# Mutating a minibinder against a gill symbiont phosphoribosyltransferase domain

A cysteine sat in the middle of the binding site, on a strand near the target's N-terminus, with binder residues gathered around it. The target was a phosphoribosyltransferase domain-containing protein from the Solemya elarraichensis gill symbiont. All structures and binding outcomes here came from computation, not from experiment.

Target sequence: MESIEMAERLSCELVSQETVYDLVYKLSDQIRTSDFHPDLVVAISRGGFTPARVICDVLGLFNLTSIRVVHYSKAAVHEQQAYVKYPLCMDIAGQRILLVDDVNDTGDTLKIARAHLESLGPTEVRTAVLHEKTCSPVRAEYQACL

Starting binder, 83 residues: HRLRRVTAAAMRGASLPEKAAVLRAAIRQAFRENGIDLLSVDVDLERRRVDLLYRRGDGDVLEFRDEVTSILQIAWPYVNPLN

Computed backbone of the complex, before any changes:
């Protein structure tokens, strides 16, 4: 059976920095008015840095750190591997954690990152994203709409 | 250093088509550096649209689309896929 390469189209909207910041402030306000009061914000590198930085300002939090998740695909084997490349290197036992990324597309990044943080014994982990695709099986607790 | 500053100054007065051409070249370079065969790219800054045609191998379509989107974001920090 012949392997088939296909041409694929992707149409994208370019989102202005102003629109991004509007979305980040809306997301931040949603978190601020919720019943969740995090002790630490964890950004997923790199997409999470911008929203996490603003969220920290809105919530009045100085405790911000990051982790990095990478995706690993082998073309000859239909199998993905996602893992934490830069893990969290601090004690978060008993803390309330807000995990932040920009887009939840497939859910794999959020799933792996949440599992990593939960393995370190926090009281609670909640997630926030700027945009969440309907195809993702993982739901963030907070999202802004594009 | 001097060439980079001159290039930035020249782009301040550029028309939208001229800015689109710079972005298109940056996108092609990013895809080349990441080994994805980009067959065509169309940039329309007035409508804030980029349309890509690229070659995809076997595998997870959504994972490949995430990779393509990430490469595009090297050239433009935030994009919203429409399809």
């Amino acid at each position: 059976m012949e392997s088939i390469e296909m041409a694929e189209r992707l149409s994208c909207e370019l989102v202005s920095q102003e629109t991004v910041y509007d979305l980040v402030y809306k997301l931040s306000d949603q978190i601020r008015t919720s019943d969740f009061h995090p002790d630490l914000v964890v950004a997923i590198s790199r997409g999470g840095f911008t929203p996490a930085r603003v969220i920290c300002d809105v919530l009045g939090l100085f405790n911000l750190t990051s982790i990095r998740v990478v995706h690993y695909s082998k073309a000859a084997v239909h199998e993905q591997q996602a893992y934490v490349k830069y893990p969290l290197c601090m004690d978060i036992a008993g803390q309330r954690i807000l995990l932040v990324d920009d887009v939840n597309d497939t859910g794999d990044t959020l799933k792996i990152a949440r599992a990593h943080l939960e393995s370190l014994g926090p009281t609670e982990v909640r997630t926030a994203v700027l945009h969440e695709k309907t195809c993702s099986p993982v739901r963030a607790e907070y999202q802004a709409c594009l | 250093h001097r060439l980079r500053r001159v290039t930035a100054a020249a782009m301040r007065g550029a028309s939208l088509p001229e800015k689109a051409a710079v972005l298109r070249a940056a996108i092609r370079q990013a895809f080349r550096e990441n080994g994805i065969d980009l067959l065509s790219v169309d940039v329309d800054l007035e409508r804030r649209r980029v349309d890509l045609l690229y070659r995809r191998g076997d595998g997870d379509v959504l994972e490949f689309r995430d990779e393509v989107t990430s490469i595009l974001q090297i050239a433009w920090p935030y994009v919203n896929p429409l399809n």

The binder's second strand paired with the target between Met6 and Leu14, and its C-terminal segment ran along the same stretch. Binder Leu72, Pro81 and Leu82 packed against that cysteine, target Cys12. Each mutant altered the binder and was compared with the current lead, initially the starting design.

## p.Arg56Pro and p.Val79Glu

Loop residue Arg56 made a backbone hydrogen bond to target Met6 and a salt bridge to target Glu8, while Val79, in the third strand, grazed the target around Cys12. The pair was predicted to be tolerated, and the lead stayed unchanged. Pro56 packed on target Glu8 and Ala75, Glu79 found no lasting partner, and the pose shifted. New packing by binder Leu52 and Leu72 may have offset the lost hydrogen bonds.

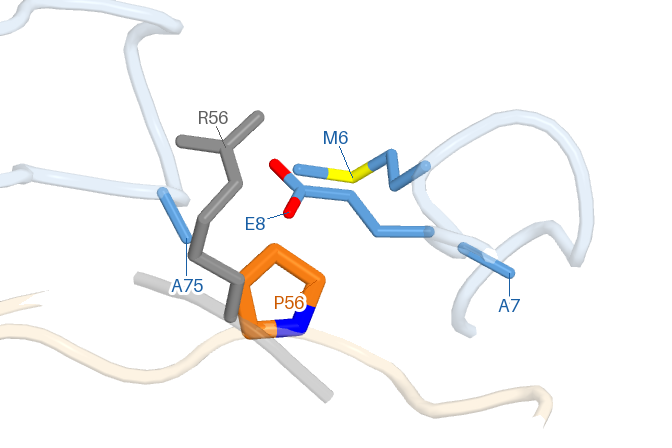
p.Arg56Pro near target Met6, Glu8 and Ala75, with the old binder overlaid on the new pose (old side chain gray, new one orange, target residues blue). In every panel, a dashed line is a polar contact in that particular model; only those that persist from model to model count as bonds in the text.

## p.Glu63His

Glu63, in the third helix, only brushed target Gln80. Histidine brought a large predicted loss. No reliable pose emerged, and so faint an original contact did not explain why.

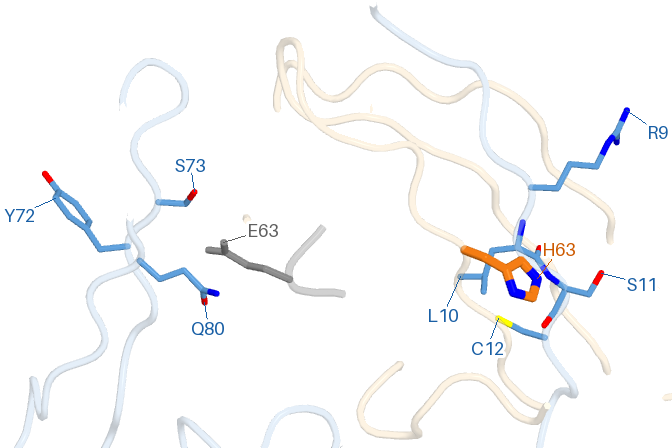
p.Glu63His overlaid on the earlier pose, with target Tyr72, Ser73 and Gln80.

## p.Leu52Glu

Leu52, in the second strand, shared a backbone hydrogen bond with target Leu10. The mutation was predicted to be severely damaging, and the complex could not be modelled with confidence. Glutamate can make the same backbone bond, so the likely problem was a charge in a hydrophobic spot.

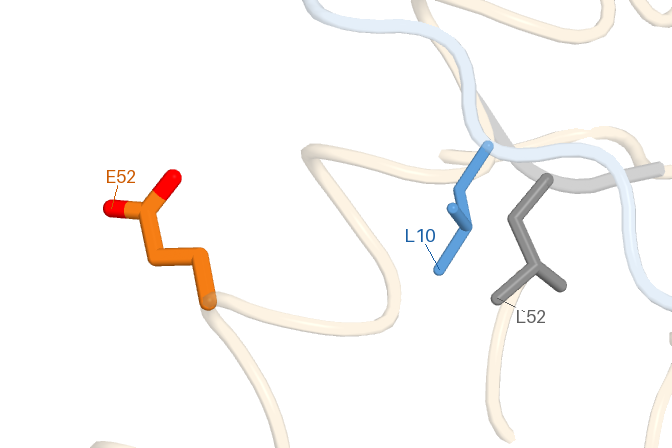
p.Leu52Glu overlaid on the earlier pose, beside target Leu10.

## p.Arg48Lys

Arg48, also in the second strand, hydrogen-bonded through its backbone to target Leu14. Lysine was predicted to be neutral and was not kept. The bond survived, as one would expect of a main-chain contact when one long, positive side chain replaces another.

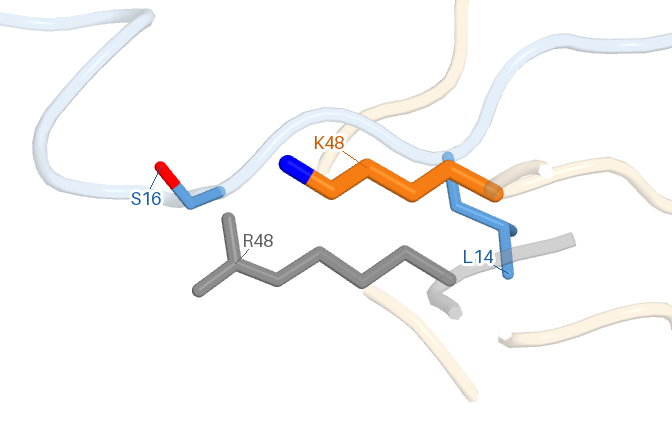
p.Arg48Lys with target Leu14 and Ser16.

## p.Leu62Glu

Leu62, in the third helix, lay just within reach of target Thr106. Glutamate gave a predicted gain, and this mutant became the current lead. Glu62 packed on Thr106, and binder Val50 picked up target Cys12. A polar side chain may have suited this polar patch better, despite the like charge of nearby target Asp108.

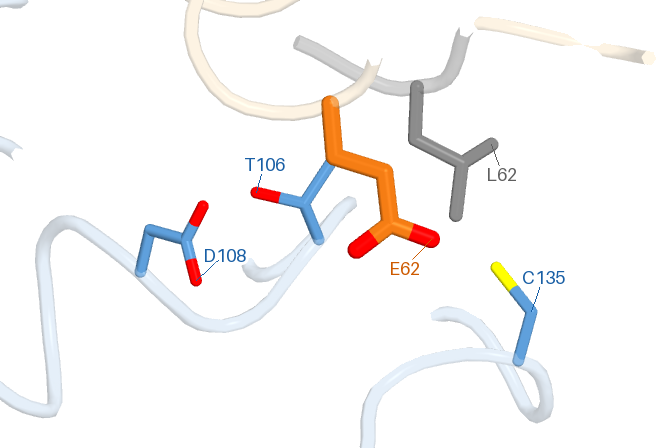
p.Leu62Glu with target Thr106, Asp108 and Cys135.

## p.Phe64Arg and p.Gln73Lys

Both sites were in the third helix, where Phe64 had no regular target contact and Gln73 hydrogen-bonded to target Asp102. Together the mutations were predicted to boost binding, and both joined p.Leu62Glu in the current lead. Lys73 formed a salt bridge with Asp102, while Arg64 skimmed target Ser73. The charge pairing was a plausible cause, but neither mutation was made alone.

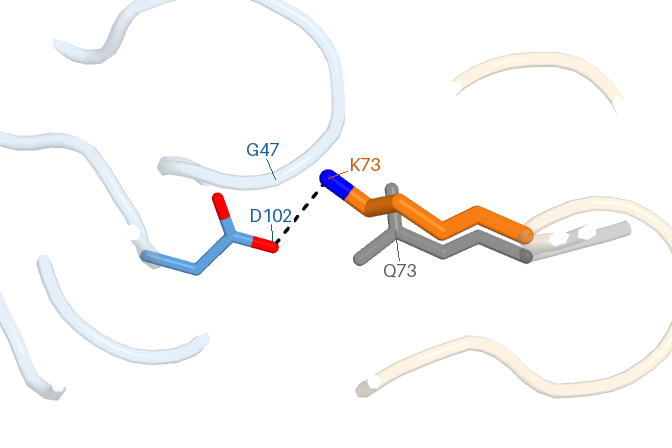
p.Gln73Lys with target Gly47 and Asp102.

## p.Val61Met and p.Glu67Asp

In the same helix, Val61 lightly touched target Glu8 and Glu67 hydrogen-bonded to target Ser73. A large predicted loss followed. Met61 packed on Glu8, but Asp67 lost its partner and binder Glu62 left target Thr106. Aspartate, one carbon shorter, may have been unable to reach the serine, though the methionine could also have contributed.

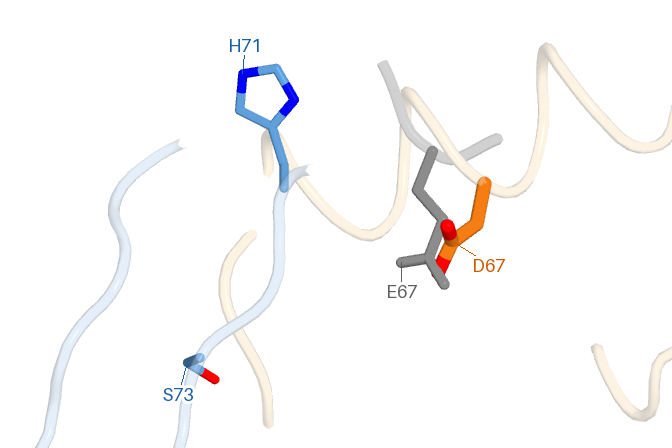
p.Glu67Asp with target His71 and Ser73.

## p.Asp60Ile and p.Glu62Asn

Loop residue Asp60 had no consistent target partner, and Glu62 rested on target Thr106. The combination was predicted to diminish binding sharply and yielded no trustworthy pose. Asparagine may have been too short for the Thr106 contact, or isoleucine may have disturbed the loop leading into the helix.

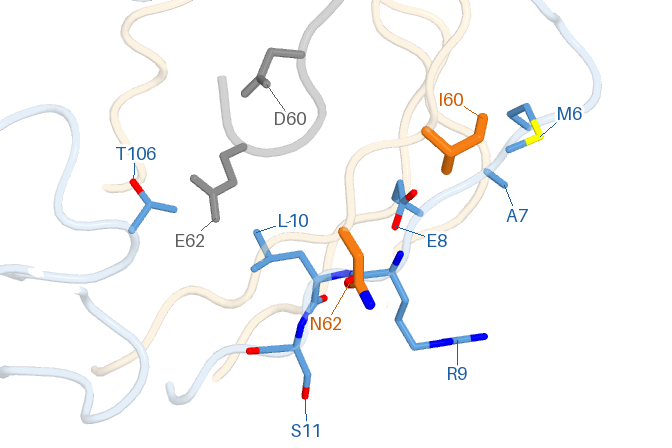
p.Glu62Asn and p.Asp60Ile overlaid on the earlier pose, with target Met6 to Ser11 and Thr106.

## p.Leu52Glu and p.Arg55Ala

Leu52 still paired with the backbone of target Leu10, and its strand neighbour Arg55 grazed target Ile4, Met6 and Ala7. This mutant was predicted to be highly damaging, with no dependable pose. Since p.Leu52Glu had done the same alone, little could be inferred about the alanine.

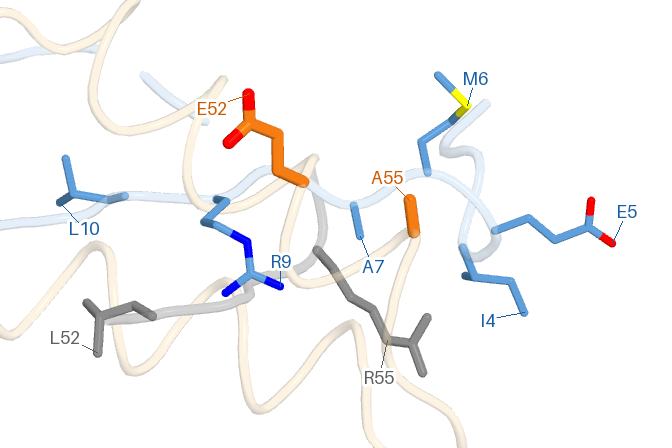
p.Leu52Glu and p.Arg55Ala overlaid on the earlier pose, with target Ile4, Met6, Ala7 and Leu10.

## p.Arg56His and p.Lys73Glu

Arg56 bonded to the backbone of target Met6 and packed on Met6 and Glu8, while Lys73 formed the salt bridge to target Asp102. The predicted loss was large. His56 kept only a faint contact with Met6, and Glu73 one with target Arg46. Because an earlier mutant had tolerated proline at 56, reversing the charge opposite Asp102 was the likelier cause, though this was not isolated.

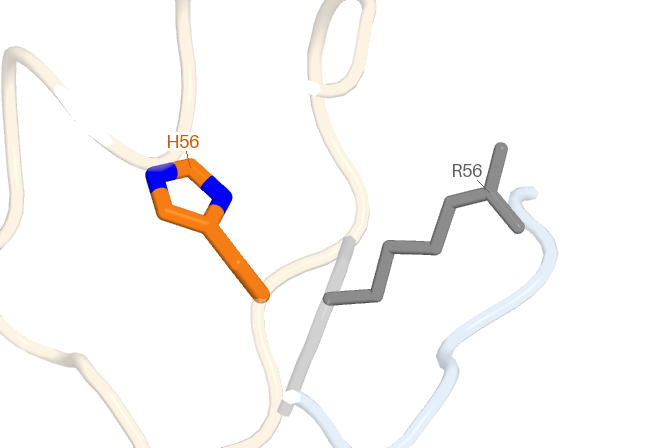
p.Arg56His with the old binder overlaid on the new pose and no target residue near enough to draw.

## p.Asp51Glu and p.Asp60Ser

Asp51, in the second strand, hydrogen-bonded to target Ser11, whereas Asp60 had no stable contact. The pair was predicted to diminish binding. Glu51 traded Ser11 for a salt bridge to target Arg9, binder Arg49 also lost Ser11, and Ser60 remained unengaged. The new bridge may not have repaid those hydrogen bonds, or Asp60 may have mattered within the binder.

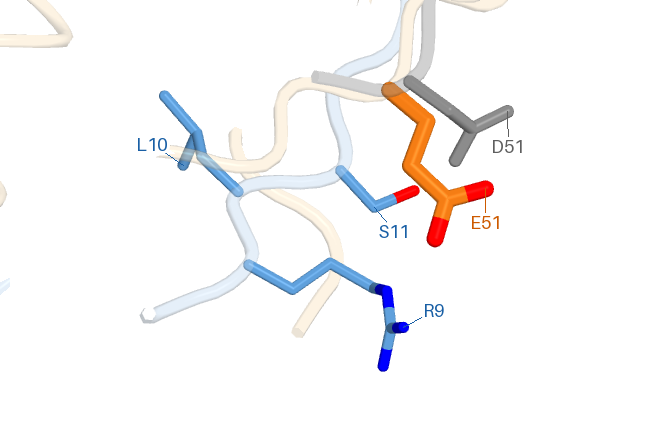
p.Asp51Glu with target Arg9, Leu10 and Ser11.

## p.Arg64Ala

Arg64 made only glancing contact with target Ser73. Alanine produced a large predicted loss. It had no persistent target contact, and binder Arg49 and Arg56 lost their hydrogen bonds to target Ser11 and Met6. The local contacts did not explain this, but since phenylalanine had also served here, bulk may have helped position the helix.

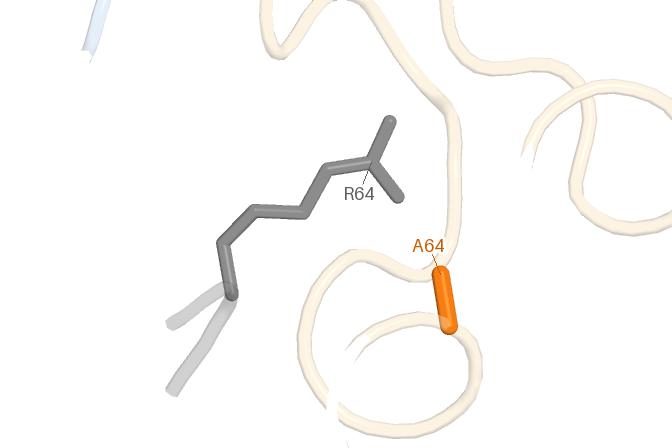
p.Arg64Ala with the old binder overlaid on the new pose and no target residue within drawing range.

## p.Asn83Phe

The C-terminal Asn83 hydrogen-bonded to the backbone of target Arg9 and Ser11 and packed on Leu10 and Ser11. Phenylalanine was predicted to be strongly damaging. It lay against target Asp105 and Cys135 instead, and contacts changed elsewhere too. A ring cannot replace an amide's hydrogen bonds, so the tail probably lost its anchor.

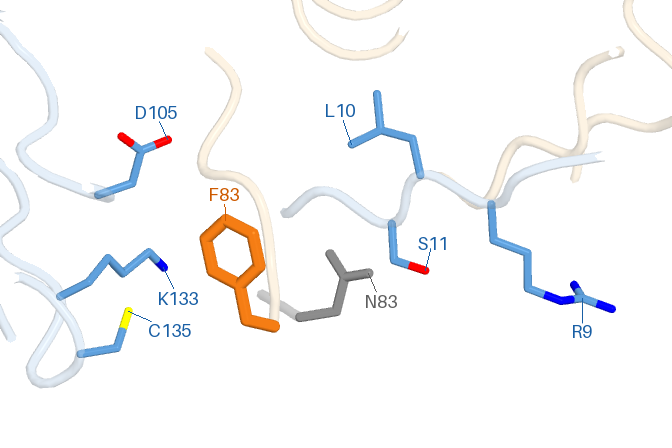
p.Asn83Phe with target Arg9, Ser11, Asp105 and Cys135.

## p.Asn80His and p.Leu82Arg

Asn80, in the third strand, hydrogen-bonded to target Glu13 and Lys133, and Leu82, just beyond it, packed on target Cys12 and Glu13. The result was a predicted loss. Both positions kept their backbone pairing, and Arg82 added a salt bridge to Glu13. His80 packed on target Val15 and His131 but lacked asparagine's other hydrogen bonds, which may have outweighed the bridge.

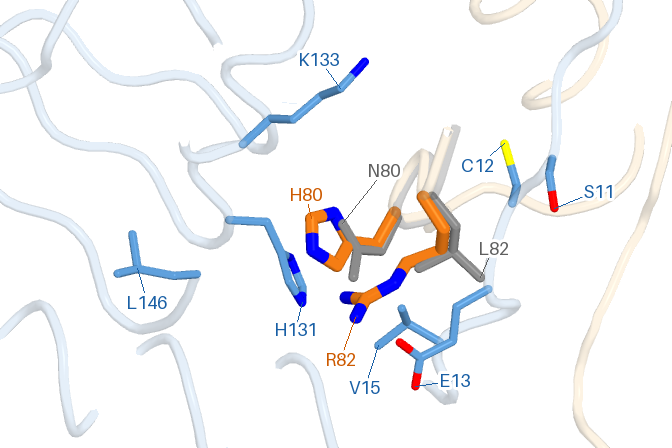
p.Asn80His and p.Leu82Arg with target Cys12, Glu13, His131 and Lys133.

## p.Asp66His and p.Pro81Asp

Asp66, in the third helix, hydrogen-bonded to target Thr106 and packed on target His71, while Pro81, in the third strand, lay against target Cys12 and Asp105. These mutations were predicted to diminish binding greatly. His66 barely reached the target, and Asp81 exchanged the proline's packing for a negative charge beside Asp105. Either change could have been responsible.

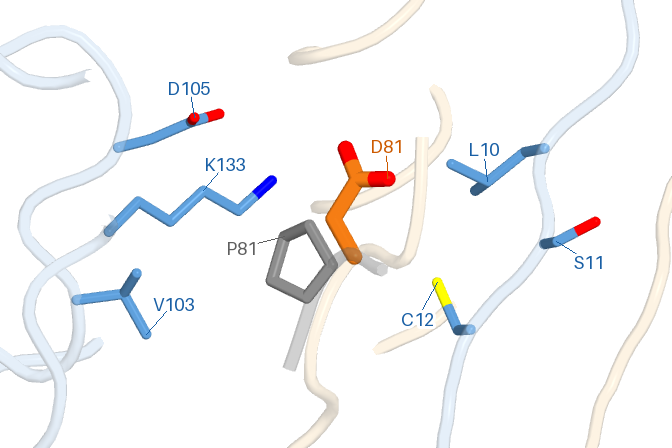
p.Pro81Asp with target Cys12, Asp105 and Lys133.

## p.Leu52Glu, repeated

This mutation was made alone again, now on the current lead, where Leu52 retained its backbone bond to target Leu10. It again gave a large predicted loss and no credible pose. The helix mutations had apparently made a charge here no easier to accommodate.

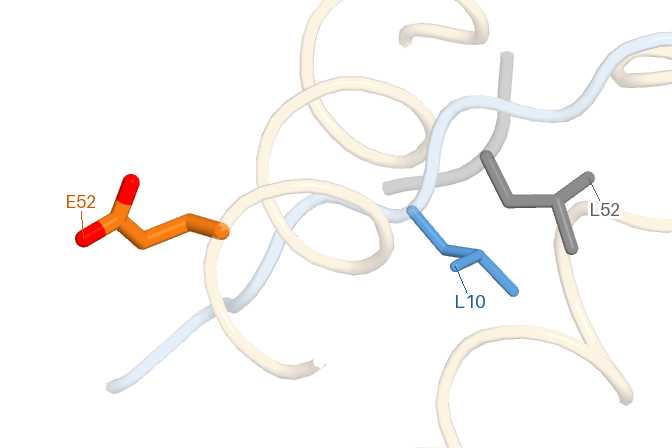
p.Leu52Glu superimposed on the earlier pose, next to target Leu10.

## p.Glu67Ala and p.Pro81Ala

Glu67 hydrogen-bonded to target Ser73, and Pro81 packed on target Cys12 and Asp105. The double mutant was predicted to be very damaging. Ala67 had no steady partner, and Ala81 kept only the backbone bond to target Lys133. Both side chains were probably too small to preserve the old contacts, although their effects could not be separated.

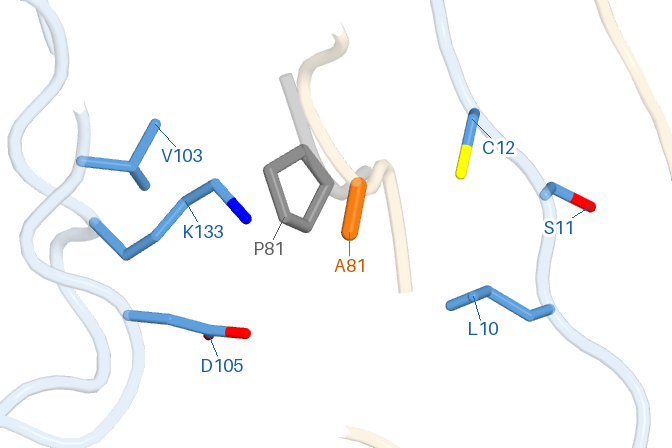
p.Pro81Ala with target Cys12, Asp105 and Lys133.

## The design and its interface

The best design carried p.Leu62Glu, p.Phe64Arg and p.Gln73Lys, all in the third helix. It showed a large predicted gain over the start, with a confidently modelled interface.

Final binder: HRLRRVTAAAMRGASLPEKAAVLRAAIRQAFRENGIDLLSVDVDLERRRVDLLYRRGDGDVEERRDEVTSILKIAWPYVNPLN

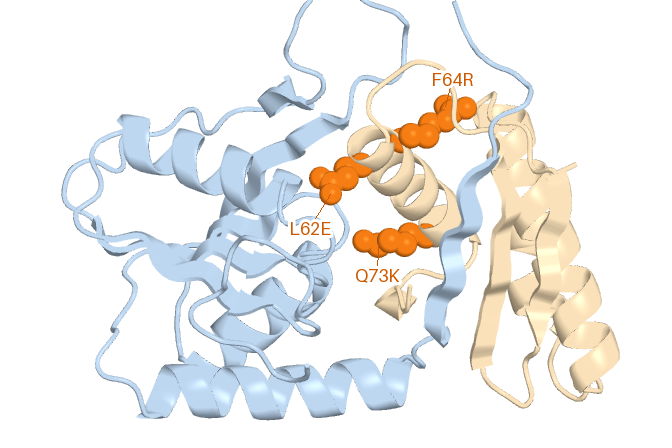
The whole final complex, with the target pale blue, the binder pale orange and side chains that differ from the start as orange spheres.

The predictions favored a binder that paired its backbone with target Met6 to Val15 and covered target Cys12 and Leu14 with nonpolar side chains such as Val50, Leu72, Trp76 and Pro81. Along the paired segments they favored leucine at binder position 52, a short acid at 51, and asparagine's hydrogen-bonding amide at 80 and 83. Position 48 accepted arginine or lysine.

In the binder's helix, they favored glutamate at 62, 63 and 67 and aspartate at 66, facing target Thr106, His71 and Ser73, along with a large residue at 64 and a positive charge at 73 opposite target Asp102. The support at 51, 66, 67, 73, 80 and 81 came only from paired mutations and was less certain.

The clearest things to avoid in the binder were glutamate at 52, histidine at 63, alanine at 64 and phenylalanine at 83. The predictions also argued against trading existing hydrogen bonds for a new salt bridge, or treating a residue as dispensable because it scarcely touched the target.